# Mutations in a minibinder against acylphosphatase

The binder covered a surface of acylphosphatase from Actinomycetota made up of an arginine-rich helix, the glycine-containing loop before it, and a neighbouring loop bearing a phenylalanine. All structures and binding effects described here, however plausible, were computed rather than measured.

Target sequence: MPDVKAFRALISGRVQGVGFRQTCRHRARQLGIDGWVRNLPDGRVEIFAQGESEQLDELSSFLWSGSGFASVTGVETDSVNPDPNVGDFFIYPNPDPGGRPSD

Starting binder, 87 residues: MSFIERLIEVFARYSKKDPKLGAKYLRKLLAAKTEEEAIDVLSEAMLEVIEEATEEQKEVYGNFLENVGEEEPSDEELEKFIAALFN

Predicted complex (target, then binder):
Amino acid sequence: MPDVKAFRALISGRVQGVGFRQTCRHRARQLGIDGWVRNLPDGRVEIFAQGESEQLDELSSFLWSGSGFASVTGVETDSVNPDPNVGDFFIYPNPDPGGRPSD
Amino acid sequence: MSFIERLIEVFARYSKKDPKLGAKYLRKLLAAKTEEEAIDVLSEAMLEVIEEATEEQKEVYGNFLENVGEEEPSDEELEKFIAALFN
């Protein structure tokens, strides 16, 4: 419990419509990371991830790789508080324009 | 026939093209208990081969993975994806 950290990241590039979210989900589950990933209306992908620091660092490196077929041009990461209501890792529906699921 | 049973059948047919890849992931598919676990196995297999994949193969992988959560794949879609894994 005391070692659970969380981040939210915005991933830019050719990252939608190419299966990227499913590979993010797969990698997060491999690492034991809880969270979610979704497409944003502006063409970016948003991910919320929580877990242990080392696993979060591995996920962050994976996001930059684009899973080998997405073209990632930017990853903007912010530390956030863990959310105890989020377990496992899901692909979320797209939000209304300009919104985030928790906001 | 269940989604997992369909996957195992097609995967076994293609495994002799690359016996090492085939044996590794067929074993993991046989252990999968849910469709979600089976999709995880397929994602892992794709990520293992992606660095050597052609652009055509990458398009096949991306289309499959983008849509697999929306509806259950047809037999043709499963075969196309698995064939692309084994080139």

Binder helices 3 and 4 formed the interface. Their acidic residues E36, D40 and E66 paired with target arginines, while M46, L47, I50 and K58 lay against the target loop spanning S67 to F69.

## 1. L47I and I50L

With the starting design as the baseline, L to I at position 47 and I to L at position 50 lowered predicted affinity. In helix 3, L47 had rested on target F62 and S67, and I50 on target G68 and F69. The candidate could not be placed reliably, leaving its contacts unknown. Both mutations preserved size, so side-chain shape may have mattered. Neither was kept.

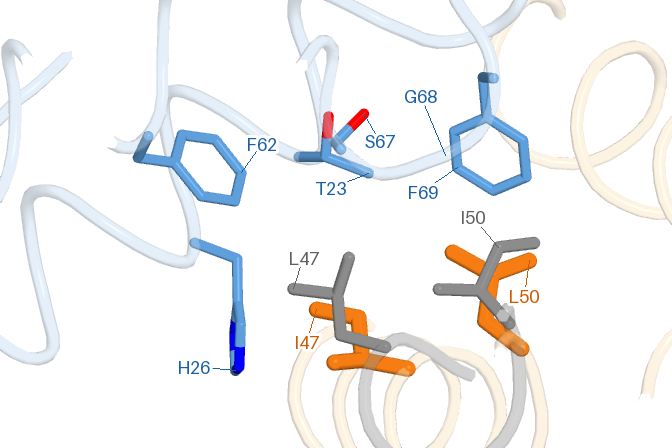
L47I and I50L near target F62, S67, G68 and F69, with old side chains gray, new ones orange and target residues blue. The close-ups each come from a single predicted structure, whose polar contacts are dashed; the description keeps to bonds found in a majority of the models.

## 2. E37D and E51S

Following E to D at position 37 and E to S at position 51, the complex was predicted to be more stable. Neither glutamate had engaged the target consistently. D37 only grazed target R29, S51 made no lasting contact, and binder I39 lost its packing on target Q22, so the contacts did not explain the gain. This candidate became the current lead.

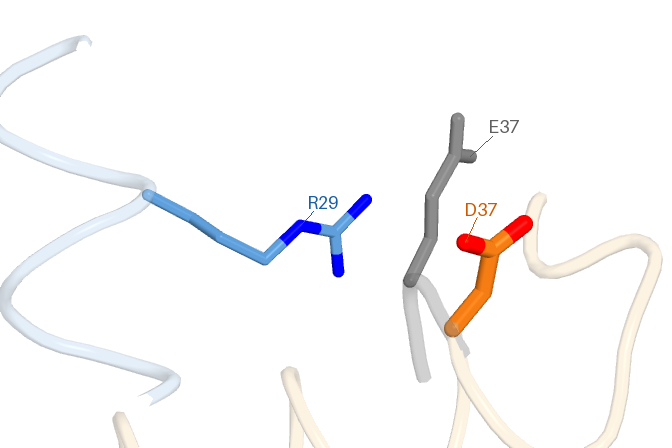
E37D beside target R29.

## 3. E36Q

The binder was changed from E to Q at position 36, and the computed outcome was improved binding. This helix 3 residue traded a salt bridge with target R25 for hydrogen bonds to Q22 and R25 and packing against R25 and R29. An amide both donates and accepts hydrogen bonds, which probably suited this mixed polar site. The mutation was carried forward.

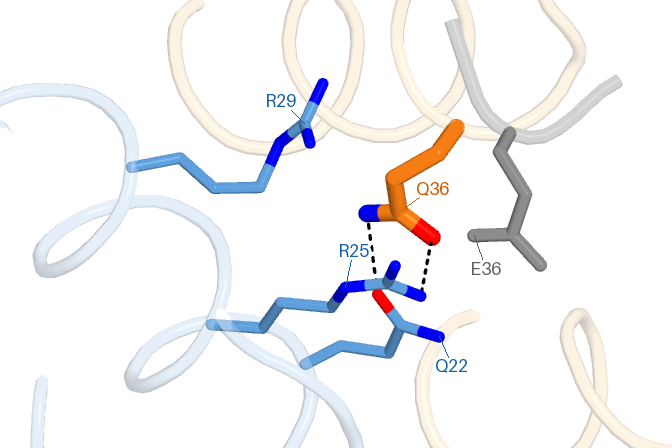
E36Q among target Q22, R25 and R29.

## 4. D40N, L65F and E66L

The mutations were D to N at position 40, L to F at position 65 and E to L at position 66. The binder's predicted hold became far looser, and no dependable binding geometry emerged. D40 had engaged target H26 and R29, and L65 had touched target Q22. E66 had paired with target R21 and hydrogen-bonded to the V18 and G19 backbone, which a leucine side chain cannot do. Losing two carboxylates was a likely cause, and the candidate was dropped.

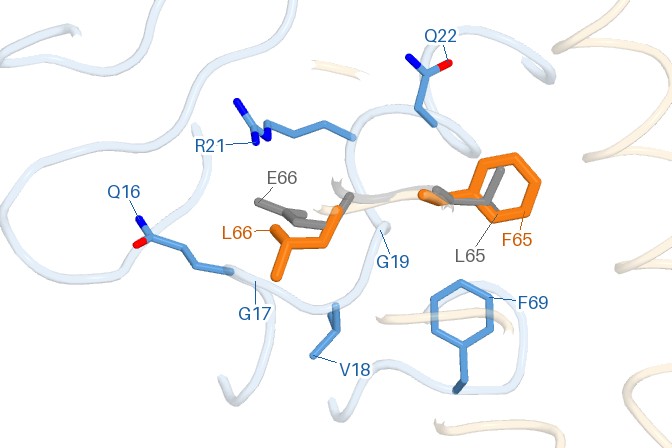
E66L and L65F, superimposed on the earlier design's pose, near target G17, V18, G19, R21 and Q22.

## 5. Q36E and D40E

Predicted affinity following Q to E at position 36 and D to E at position 40 decreased sharply from the current lead, which was retained. Position 36 fell back to a salt bridge with target R25. E40 still reached target H26 and R29, but the backbone hydrogen bond with H26 was gone, and binder V68 left target Q22. Undoing the previous gain probably contributed; the effect of the longer acid was not isolated.

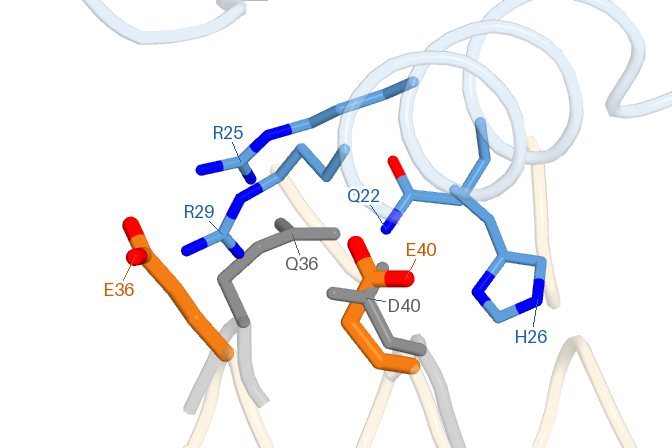
D40E and Q36E with target Q22, R25, H26 and R29.

## 6. N63K and G69A

The candidate with N to K at position 63 and G to A at position 69 was computed to be strongly unfavorable for binding. These helix 4 positions lost their faint contacts with target G17 and Q22, respectively. Binder S43 gained a hydrogen bond to target Q22, but Q36 lost packing on target R29, and D40 lost its contacts with target H26. The contacts did not reveal which mutation was responsible, and the pair was discarded.

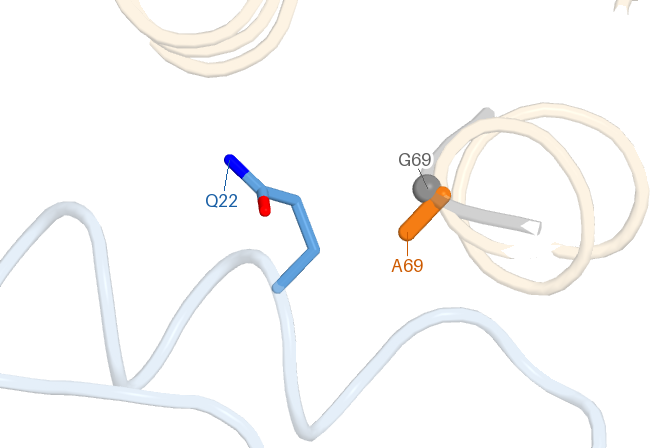
G69A beside target Q22.

## 7. S43V, L47Y and G69A

Relative to the current lead, S to V at position 43, L to Y at position 47 and G to A at position 69 raised predicted affinity. V43 packed on target H26, as serine had. Y47 replaced leucine's packing on target F62 and S67 with a hydrogen bond to the S67 backbone and contact with F69. A69 only brushed target R21, Q22 and I91.

Elsewhere, binder Y61 met target F69, L65 met target G19, and I50 left target G68. D40 exchanged its earlier contacts with target H26 for a different hydrogen bond. Tyrosine's ring and hydroxyl plausibly suited a loop offering both an aromatic side chain and exposed backbone, although no mutation could be credited alone. All three were carried forward.

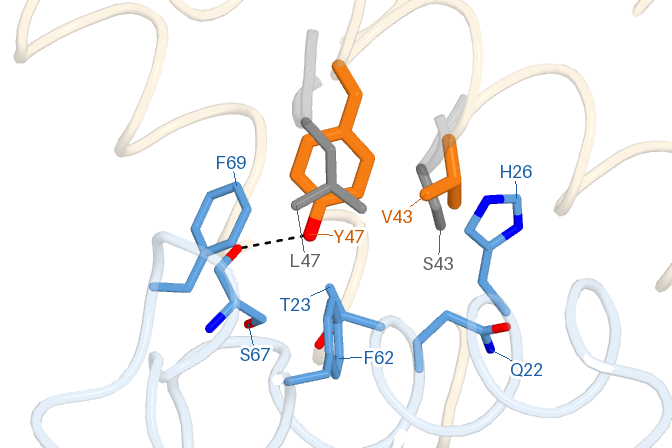
L47Y and S43V with target H26, F62, S67 and F69.

## 8. Q36M, D40F and V43A

Following Q to M at position 36, D to F at position 40 and V to A at position 43, the modelled complex was much less stable, with no trustworthy pose. Nonpolar side chains could presumably replace neither the hydrogen bonds of Q36 nor the D40 salt bridge to target R29, and alanine offered less surface to target H26. The current lead stood.

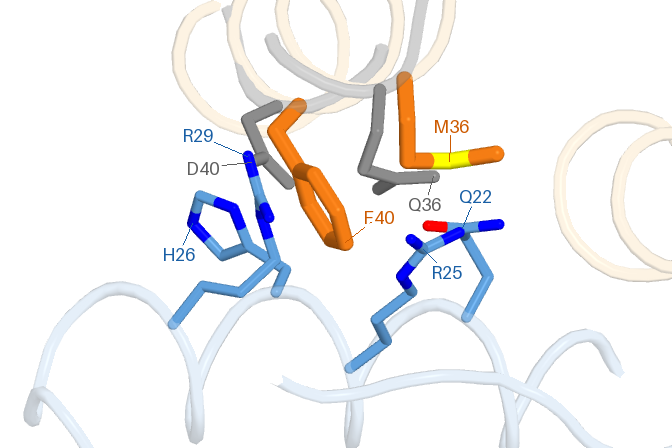
D40F and Q36M, overlaid on the earlier design's pose, with target Q22, R25, H26 and R29.

## 9. L7V, E66D and E70D

The binder received L to V at position 7 and E to D at positions 66 and 70, with essentially no change in predicted binding. Position 7, in helix 1, stayed out of the interface. Both shortened acids in helix 4 kept their salt bridges to target R21, and D66 bonded to the target backbone at G17 instead of V18 and G19. Preserving the charge apparently sufficed. The mutations were not adopted.

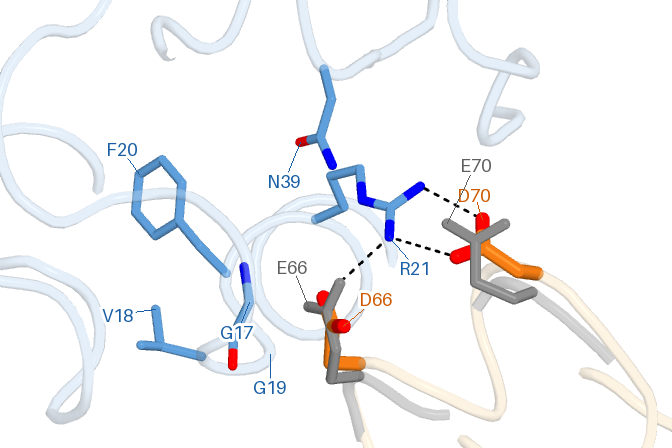
E66D and E70D near target G17, V18, G19 and R21.

## 10. E70D

The sole mutation was E to D at position 70. The predicted hold was neither tighter nor looser. Either acid paired with target R21, suggesting that the flexible arginine accommodated both lengths. The current lead kept E70.

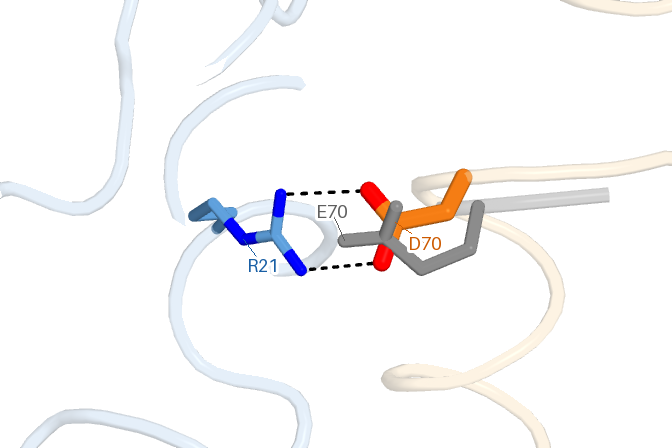
E70D beside target R21.

## 11. D40S, E44M and Y47V

Computed affinity following D to S at position 40, E to M at position 44 and Y to V at position 47 decreased greatly, and the binder's placement became uncertain. E44 had scarcely reached target H26, so the other mutations seemed likelier causes. Serine lacked the charge to pair with target R29, and valine lacked the hydroxyl and ring that had met target S67 and F69. None was kept.

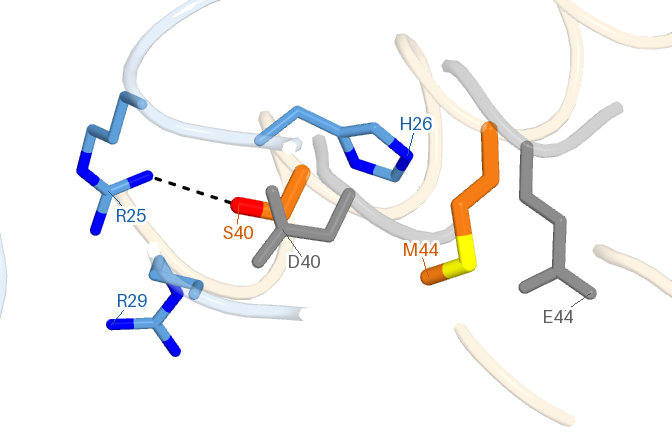
D40S and E44M with target R25, H26 and R29.

## 12. M46Q

The candidate with M to Q at position 46 was predicted to be highly unfavorable for binding. This helix 3 position lost its packing on target F69, and neighbouring Y47 lost its bond to target S67. New contacts from helix 4 to target G17, G19 and Q22 did not compensate. Glutamine is similar in size but polar, implying that F69 needed a hydrophobic partner here. M46 was retained.

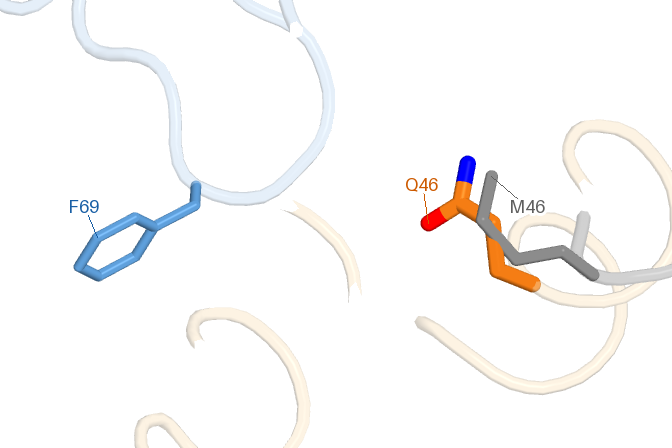
M46Q beside target F69.

## 13. Q36R, D37E and D40L

Against the current lead, Q to R at position 36, D to E at position 37 and D to L at position 40 greatly lowered predicted affinity. In the lead, both D37 and D40 formed salt bridges with target R29; the candidate had no reliable pose. Adding a positive charge and removing a negative one probably conflicted with target R25 and R29. The candidate was set aside.

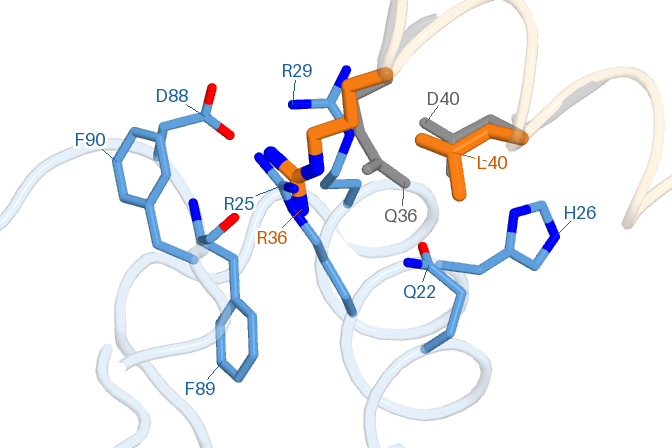
Q36R and D40L, placed in the earlier design's pose, near target Q22, R25, H26 and R29.

## 14. T34Q

Following T to Q at position 34, the modelled complex was about equally stable. This binder loop residue lost a marginal contact with target R29, while D40 gained packing on target H26. The position appeared peripheral, and T34 remained.

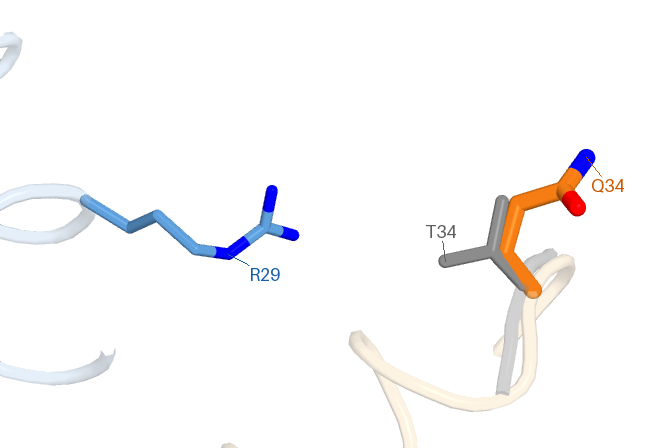
T34Q near target R29.

## 15. N63K

The binder was changed from N to K at position 63, and expected binding barely moved. Neither side chain held a steady target contact. The decline in candidate 6 therefore seemed to reflect G69A or the earlier sequence context rather than a general intolerance of lysine. The current lead was unchanged.

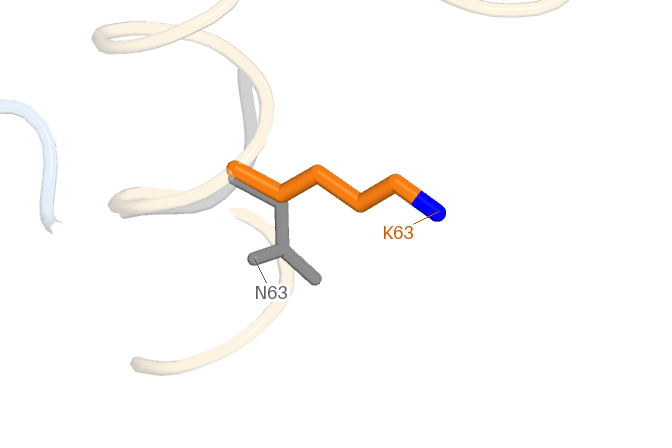
N63K, with no target residue near enough to be shown.

## 16. T34E, Q36Y and Y61W

The mutations were T to E at position 34, Q to Y at position 36 and Y to W at position 61. The predicted hold was looser. E34 made no lasting contact, and W61 still lay against target F69. Y36 packed on target R25 and R29 but lacked glutamine's hydrogen bonds, a possible cause of the decline. Binder I39 and L65 also lost contact with target Q22 and F69, respectively. The candidate was rejected.

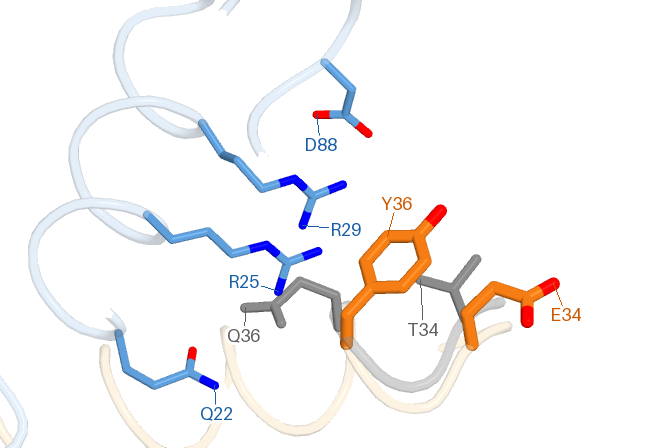
Q36Y and T34E with target Q22, R25, R29 and D88.

## The final design and what the target favored

Candidate 7 was the best overall, with far better predicted binding than the start and a confidently modelled interface. It carried E36Q, E37D, S43V, L47Y, E51S and G69A.

Final sequence: MSFIERLIEVFARYSKKDPKLGAKYLRKLLAAKTEQDAIDVLVEAMYEVISEATEEQKEVYGNFLENVAEEEPSDEELEKFIAALFN

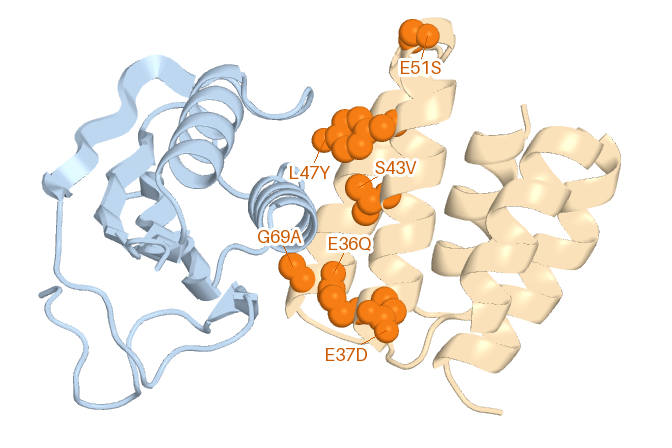
The final complex, with the target pale blue, the binder pale orange and side chains that differ from the start as orange spheres.

Along the target helix, the predictions favored glutamine at binder position 36 for target Q22 and R25, and aspartates at 37 and 40 for R29. Binder V43 packed on target H26, and I39, L65 and V68 on target Q22. Acids of either length at binder positions 66 and 70 suited target R21, with 66 also reaching the adjacent loop backbone. Target F69 favored a hydrophobic surround of binder M46, Y47, I50, Y61 and L65, with Y47 also bonding to the target S67 backbone.

The predictions argued most directly against polar glutamine at binder position 46 and glutamate at 36. On evidence from combined mutations only, they also disfavored replacing D40, removing the acid at 66, placing nonpolar, aromatic or basic residues at 36, and putting β-branched residues at 47.